# Reshaping a helical minibinder against a nucleotidyltransferase domain

The target is a nucleotidyltransferase domain-containing protein from Eubacteriales, possibly just one domain of it.

Target sequence: MLEDFINTLKELSENDPYIESVIIVGSYARGTNKKSSDLDIVIITSNKKEMITNQNFIQGFGDVSQKRTEYYGACTSVRVWYKNGQEIEFGFVEPSWIEKPLDNGTNKVLSDGYKIVLDKKRHFENLIL

Starting binder sequence: MTEEERKEKEEELIDAQQELKGLKENIALMKEVLPAMAKKIADVDEDDDELKEKYVANYIDAVQGFKDIKKRFKVVIAEIEELEAELA

The 88-residue binder lays two helices across a mixed surface. The target offers a helical patch around Lys49, Ile52 and Thr53, a strand carrying Lys67, Thr69 and Tyr71, and a loop through Gly73. All structures and binding changes described here are computational predictions, not experimental observations.

## Round 1: Position 37

The first mutation takes binder methionine 37, which rests against target Thr53, to glutamine. It is predicted to be advantageous, and this design becomes the running best. Gln37 keeps the contact and adds a hydrogen bond to the Thr53 backbone, a plausible source of the gain. Binder Asn58 also bonds to the backbone of target Asn54.

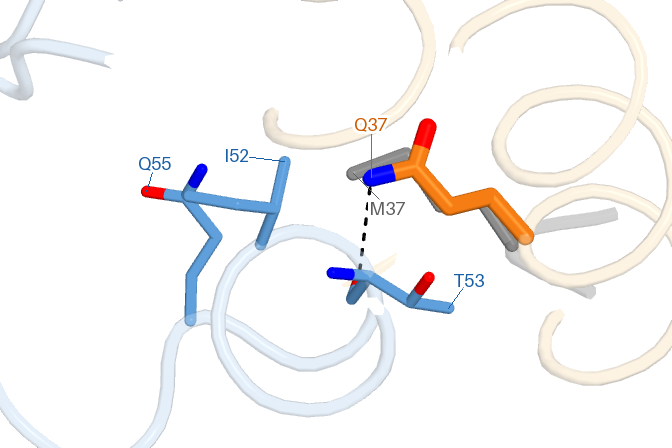
Methionine 37 (gray) to glutamine (orange), with target Ile52, Thr53 and Gln55 in blue. Only one of the repeated predictions is pictured each time, with dashes for its possible hydrogen bonds; a bond that most other predictions lack is treated as absent in the text.

## Round 2: Positions 50, 54 and 57

On the binder's second helix, glutamate 50 goes to alanine, lysine 54 to glutamine and alanine 57 to methionine. Only Lys54 reaches the target beforehand, grazing Gln59.

The trio is predicted to be tolerated, with no real change, and is set aside. Gln54 hydrogen-bonds to target Asn56 and leans on Gln59, while Met57 meets target Lys67, all without net benefit.

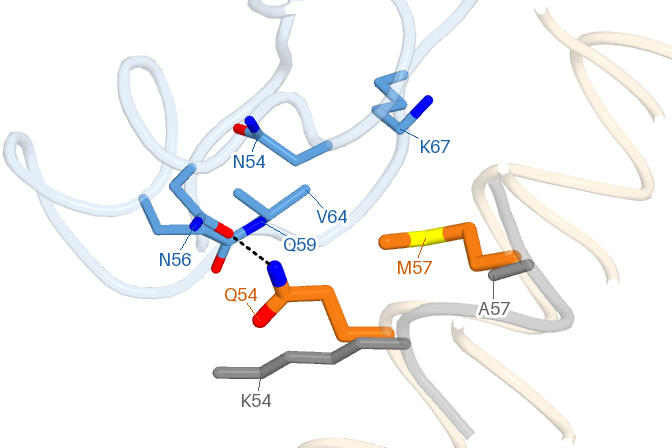
Lysine 54 to glutamine and alanine 57 to methionine, near target Asn56, Gln59 and Lys67.

## Round 3: Position 54

Binder lysine 54, at the fringe of target Gln59, changes to glutamate. The charge reversal is predicted to be tolerated, leaving the running best in place. Glu54 only brushes target Asn54, Asn56 and Gln59, which may explain the indifference. A salt bridge also appears between binder Lys40 and target Glu50.

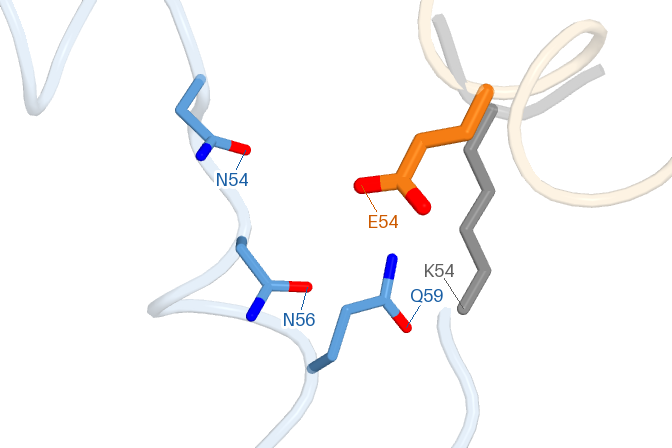
Lysine 54 to glutamate, beside target Asn54, Asn56 and Gln59.

## Round 4: Position 61

Binder aspartate 61 changes to glutamine. The aspartate forms a salt bridge with target Lys67, touches Arg68, and hydrogen-bonds to both the backbone and side chain of Thr69.

This is predicted to be severely damaging and is dropped. Gln61 contacts only target Lys67, bonding to its backbone. The longer, neutral side chain probably cannot reproduce aspartate's fit at Thr69.

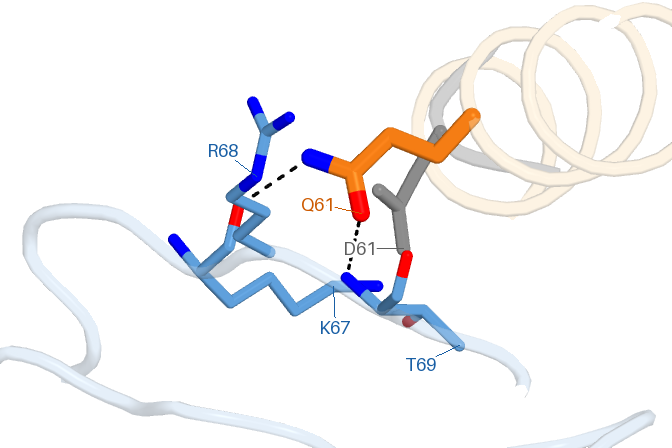
Aspartate 61 to glutamine, against target Lys67, Arg68 and Thr69.

## Round 5: Positions 12, 31 and 69

Binder glutamate 12 goes to alanine, lysine 31 to glutamine and isoleucine 69 to glycine. The first two have no lasting contact, while Ile69 lies against target Tyr71.

Together they are predicted to be advantageous, and all are carried forward. Gly69 scarcely reaches Tyr71, and Ala12 and Gln31 stay off the interface. Elsewhere, binder Asp15 and Gln18 gain hydrogen bonds to target Asn104, while binder Asp61 loses its salt bridge. Removing bulk may let the helices settle differently, though no single mutation can take the credit.

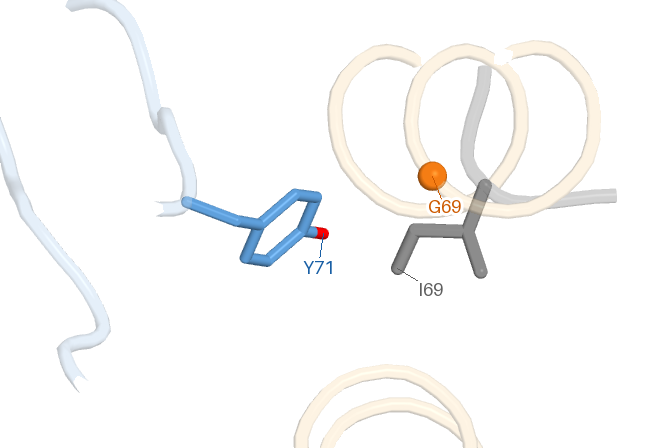
Isoleucine 69 to glycine, next to target Tyr71.

## Round 6: Position 25

Binder glutamate 25, which skims target Ala74, changes to isoleucine. The swap is predicted to be tolerated but brings no gain, so it is not kept. Ile25 is just as peripheral. The binder's contacts with target Asp103 and Asn104 disappear, suggesting that they are dispensable.

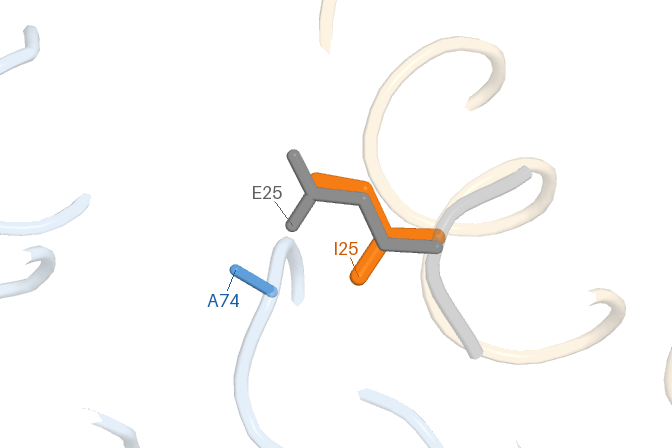
Glutamate 25 to isoleucine, near target Ala74.

## Round 7: Positions 40 and 57

This round changes binder lysine 40 to leucine and alanine 57 to methionine. Lys40 touches target Asn54, and Ala57 has no regular partner.

The pair is predicted to be advantageous and joins the running best. Leu40 covers target Thr53 and Asn54, and Met57 reaches target Val64 and Lys67. Binder Gln37 adds a bond to the backbone of target Ile52. Extra nonpolar packing is a likely reason, although the two contributions cannot be separated.

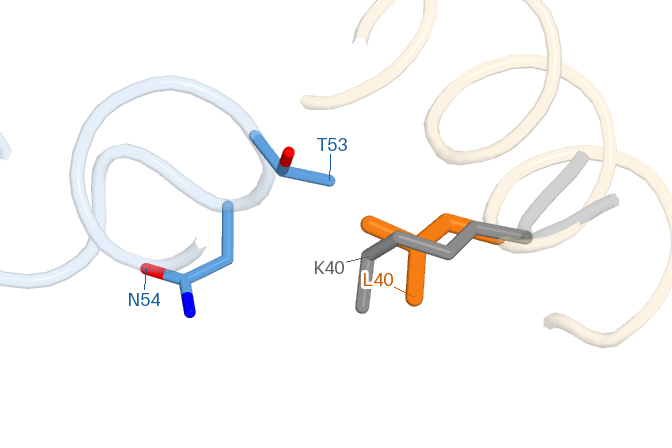
Lysine 40 to leucine, beside target Thr53 and Asn54.

## Round 8: Positions 14, 33 and 58

Binder isoleucine 14 goes to methionine, valine 33 to isoleucine and asparagine 58 to alanine. Ile14 grazes target Asn104, Val33 sits on target Ile52, and Asn58 touches target Gln55 while hydrogen-bonding to Lys67.

Predicted to be strongly damaging, the set is discarded. Met14 stays marginal, Ile33 spreads onto target Lys49 and Thr53, and Ala58 loses the hydrogen bond. That loss, or crowding at position 33, could be responsible.

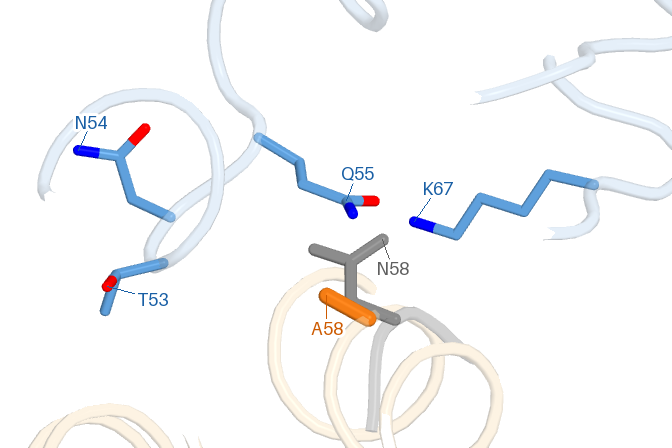
Asparagine 58 to alanine, near target Gln55 and Lys67.

## Round 9: Positions 18, 26 and 40

On the binder's first helix, glutamine 18 goes to lysine, asparagine 26 to threonine and leucine 40 to serine. Gln18 engages target Asp103 and Asn104, and Leu40 covers target Thr53 and Asn54. Asn26 touches target Tyr71 and hydrogen-bonds to Thr76 and the backbones of Gly73 and Cys75.

The combination is predicted to be very damaging and goes no further. Lys18 lets go of Asn104, Thr26 loses the Cys75 and Thr76 bonds, and Ser40 falls out of contact. Any of these losses might contribute.

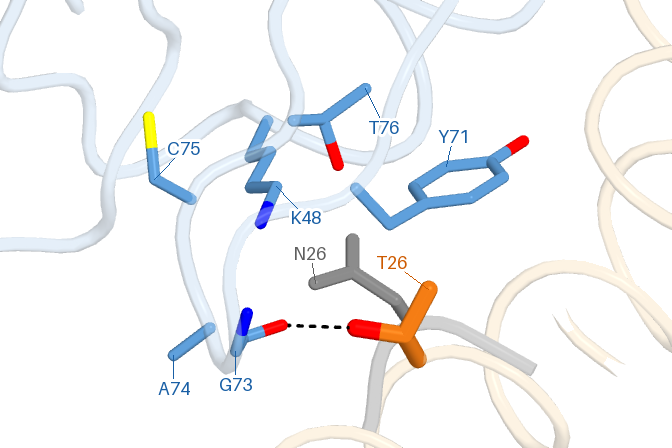
Asparagine 26 to threonine, among target Tyr71, Gly73, Cys75 and Thr76.

## Round 10: Position 69

Binder glycine 69, hardly in contact with target Tyr71, changes to phenylalanine. This is predicted to be severely damaging, so glycine stays. Phe69 does meet Tyr71, but the backbone of binder Gly65 loses its hydrogen bond to that tyrosine, and binder Met57 leaves target Val64. The ring plausibly props the second helix out of position.

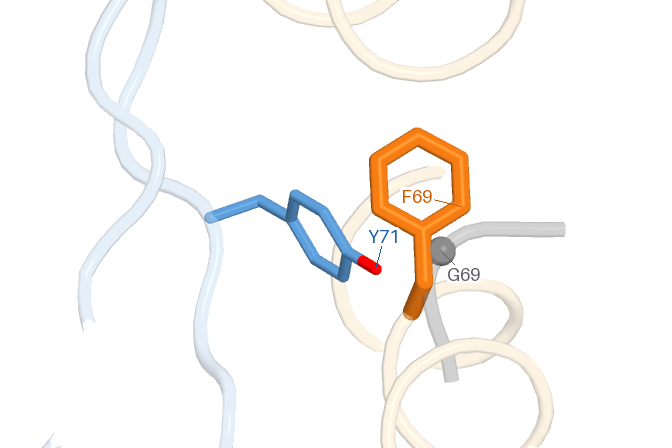
Glycine 69 to phenylalanine, next to target Tyr71.

## Round 11: Positions 32 and 69

Binder glutamate 32, salt-bridged to target Lys49, goes to alanine, as does glycine 69 at the edge of target Tyr71. The pair is predicted to be damaging and is left behind. Ala32 touches Lys49 without pairing with its charge, and Ala69 contacts Tyr71 while binder Leu23 loses that contact. Either the missing charge or the added methyl group could matter.

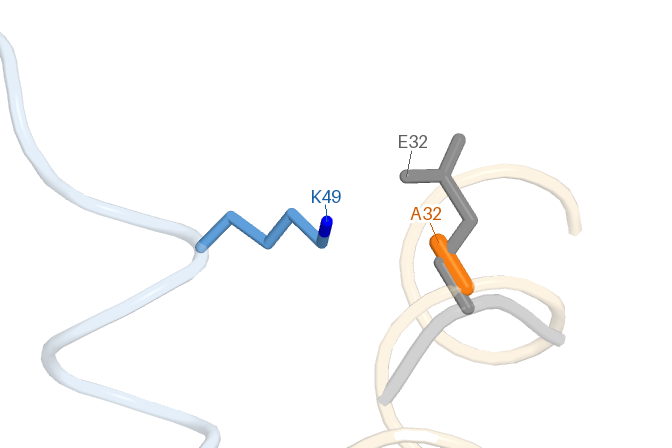
Glutamate 32 to alanine, facing target Lys49.

## Round 12: Position 37

Binder glutamine 37, bonded to the backbones of target Ile52 and Thr53, returns to methionine. The reversal is predicted to be tolerated, and the running best keeps glutamine. Met37 still touches Thr53 but makes neither bond. The contacts do not explain why glutamine helps in round 1 yet matters little here.

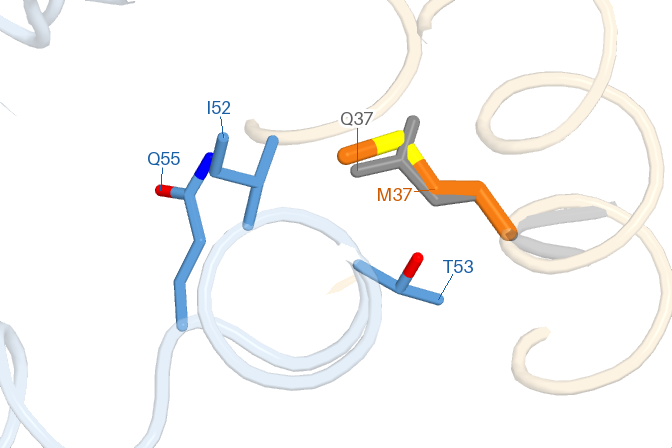
Glutamine 37 to methionine, with target Ile52, Thr53 and Gln55.

## Round 13: Position 23

Binder leucine 23, which leans on target Tyr71, changes to glutamate. The mutation is predicted to be damaging and is not adopted. Glu23 bonds to the backbone of target Gly73, while binder Asn26 loses its bonds to Gly73 and Thr76. The new polar contact seems to cost both nonpolar packing and a neighbor's established network.

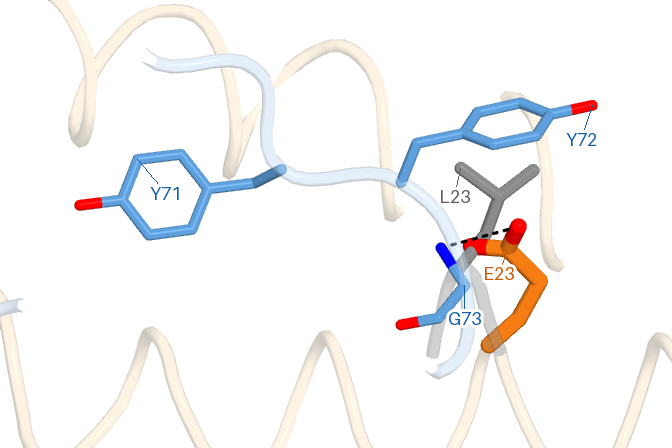
Leucine 23 to glutamate, near target Tyr71, Tyr72 and Gly73.

## Round 14: Positions 23, 61 and 66

Binder leucine 23 goes to phenylalanine, aspartate 61 to glutamate and phenylalanine 66 to serine. Leu23 rests on target Tyr71, which Phe66 only brushes. Asp61 spans target Lys67 to Thr69, hydrogen-bonding to the latter.

These mutations are predicted to be damaging, and none is kept. Phe23 and Ser66 contact Tyr71 much as their predecessors do, but Glu61 retains only Lys67. With round 4, this suggests that length matters at position 61 even when charge is preserved, though the other mutations may share the blame.

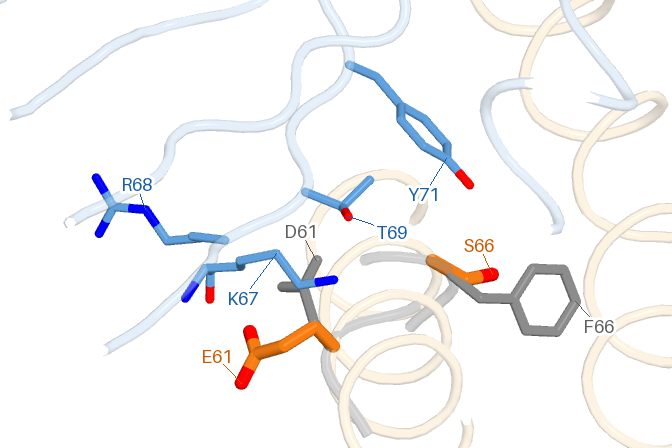
Aspartate 61 to glutamate and phenylalanine 66 to serine, along target Lys67, Arg68, Thr69 and Tyr71.

## Round 15: Position 36

Binder alanine 36, in faint contact with target Thr53, changes to asparagine. This is predicted to be tolerated, and the running best stands. Asn36 is equally marginal, apparently finding no partner for its amide.

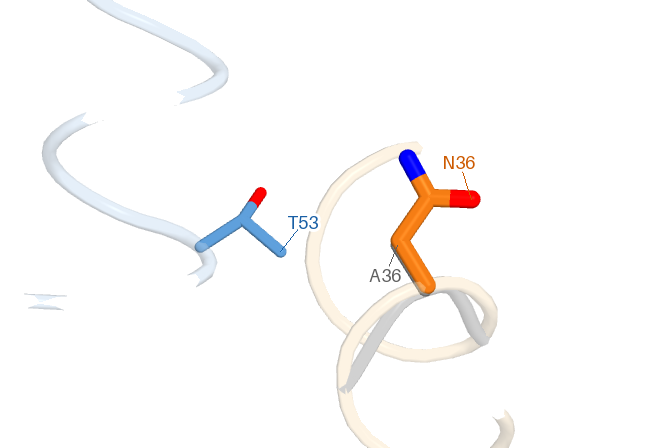
Alanine 36 to asparagine, near target Thr53.

## Round 16: Position 85

Near the binder's C-terminus and away from the target, alanine 85 changes to lysine. The added charge is predicted to be tolerated, without benefit, and is not retained. Lys85 is presumably too distant to matter.

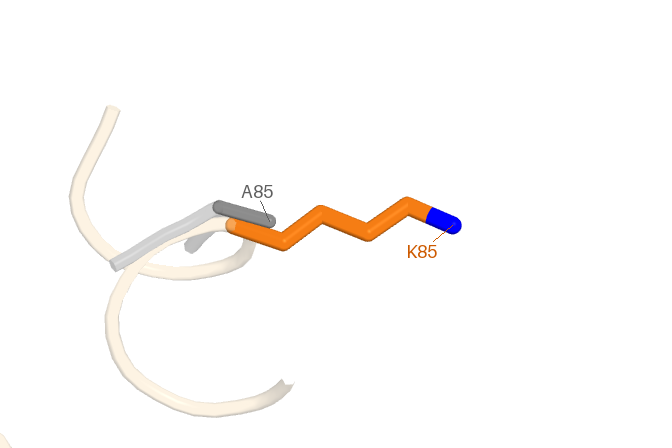
Alanine 85 to lysine, with no target residue close enough to draw.

## Round 17: Positions 32 and 69

Binder glutamate 32, the charge partner of target Lys49, goes to tryptophan, and glycine 69, just within reach of target Tyr71, to leucine. The result is predicted to be damaging, so both are dropped. Trp32 lies against Lys49 without a salt bridge, and Leu69 meets Tyr71 as binder Leu23 leaves it. As in round 11, lost charge pairing and added bulk are both suspects.

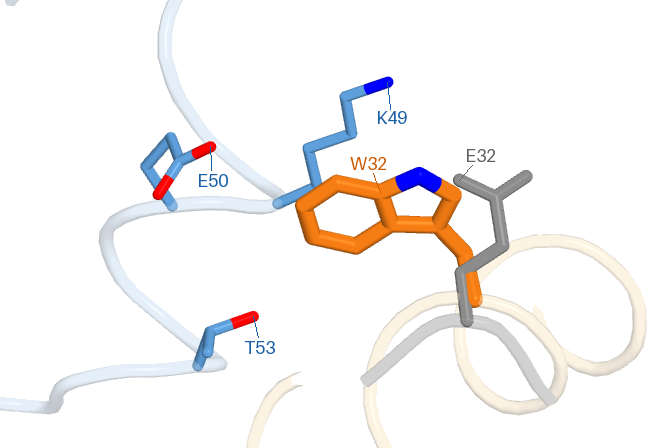
Glutamate 32 to tryptophan, beside target Lys49, Glu50 and Thr53.

## Round 18: Position 26

Binder asparagine 26, bonded to target Gly73, Cys75 and Thr76, changes to aspartate. This is predicted to be highly damaging, and asparagine stays. Asp26 keeps its contact with target Tyr71 and the Gly73 bond but loses the other bonds. Aspartate has nearly the same shape but lacks the amide's hydrogen-bond donor, and its charge may be costly to bury.

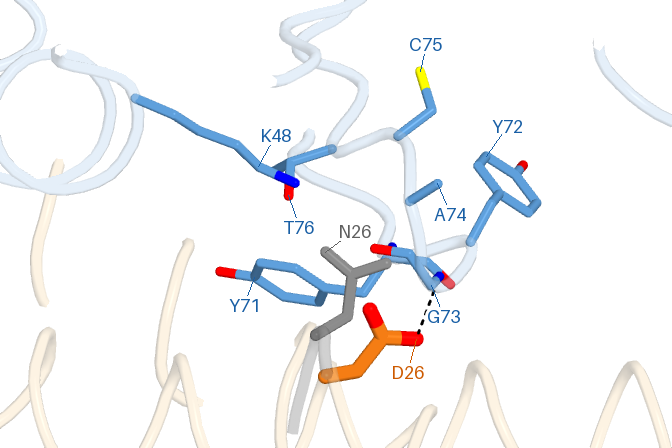
Asparagine 26 to aspartate, among target Tyr71, Gly73, Cys75 and Thr76.

## What this target wants

The best design overall comes from round 7 and is predicted to bind far better than the start. It carries Ala12, Gln31, Gln37, Leu40, Met57 and Gly69, and its interface is modelled with confidence.

Final binder sequence: MTEEERKEKEEALIDAQQELKGLKENIALMQEVLPAQAKLIADVDEDDDELKEKYVMNYIDAVQGFKDGKKRFKVVIAEIEELEAELA

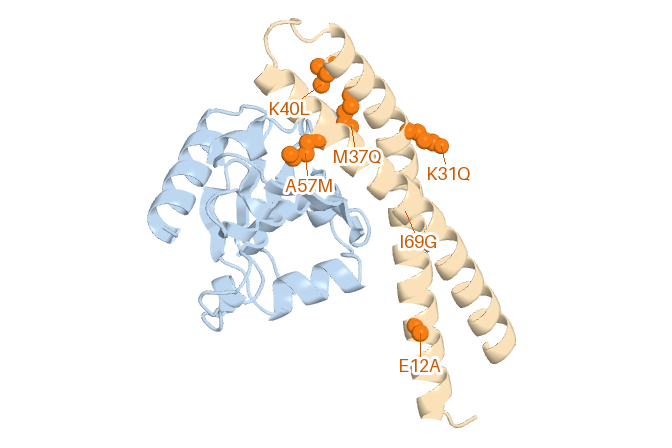
The final complex, with the target pale blue, the binder pale orange and the mutated side chains as orange spheres.

The predictions most clearly favor two short, precisely fitted polar residues on the binder: Asn26 for target Gly73, Cys75 and Thr76, and Asp61 for target Thr69. Even close chemical relatives are best avoided there. Around target Tyr71, they favor nonpolar leucine at binder position 23 and glycine at 69, disfavoring negative charge at the former and bulk at the latter.

With less certainty, because the mutations come in groups, they favor nonpolar Leu40 and Met57, acidic Glu32 opposite target Lys49, and keeping Val33 and Asn58. Gln37 can bond to the target's backbone, though its predicted benefit depends on context. Binder positions 25, 36, 54 and 85 accept the substitutions tried but gain nothing from them.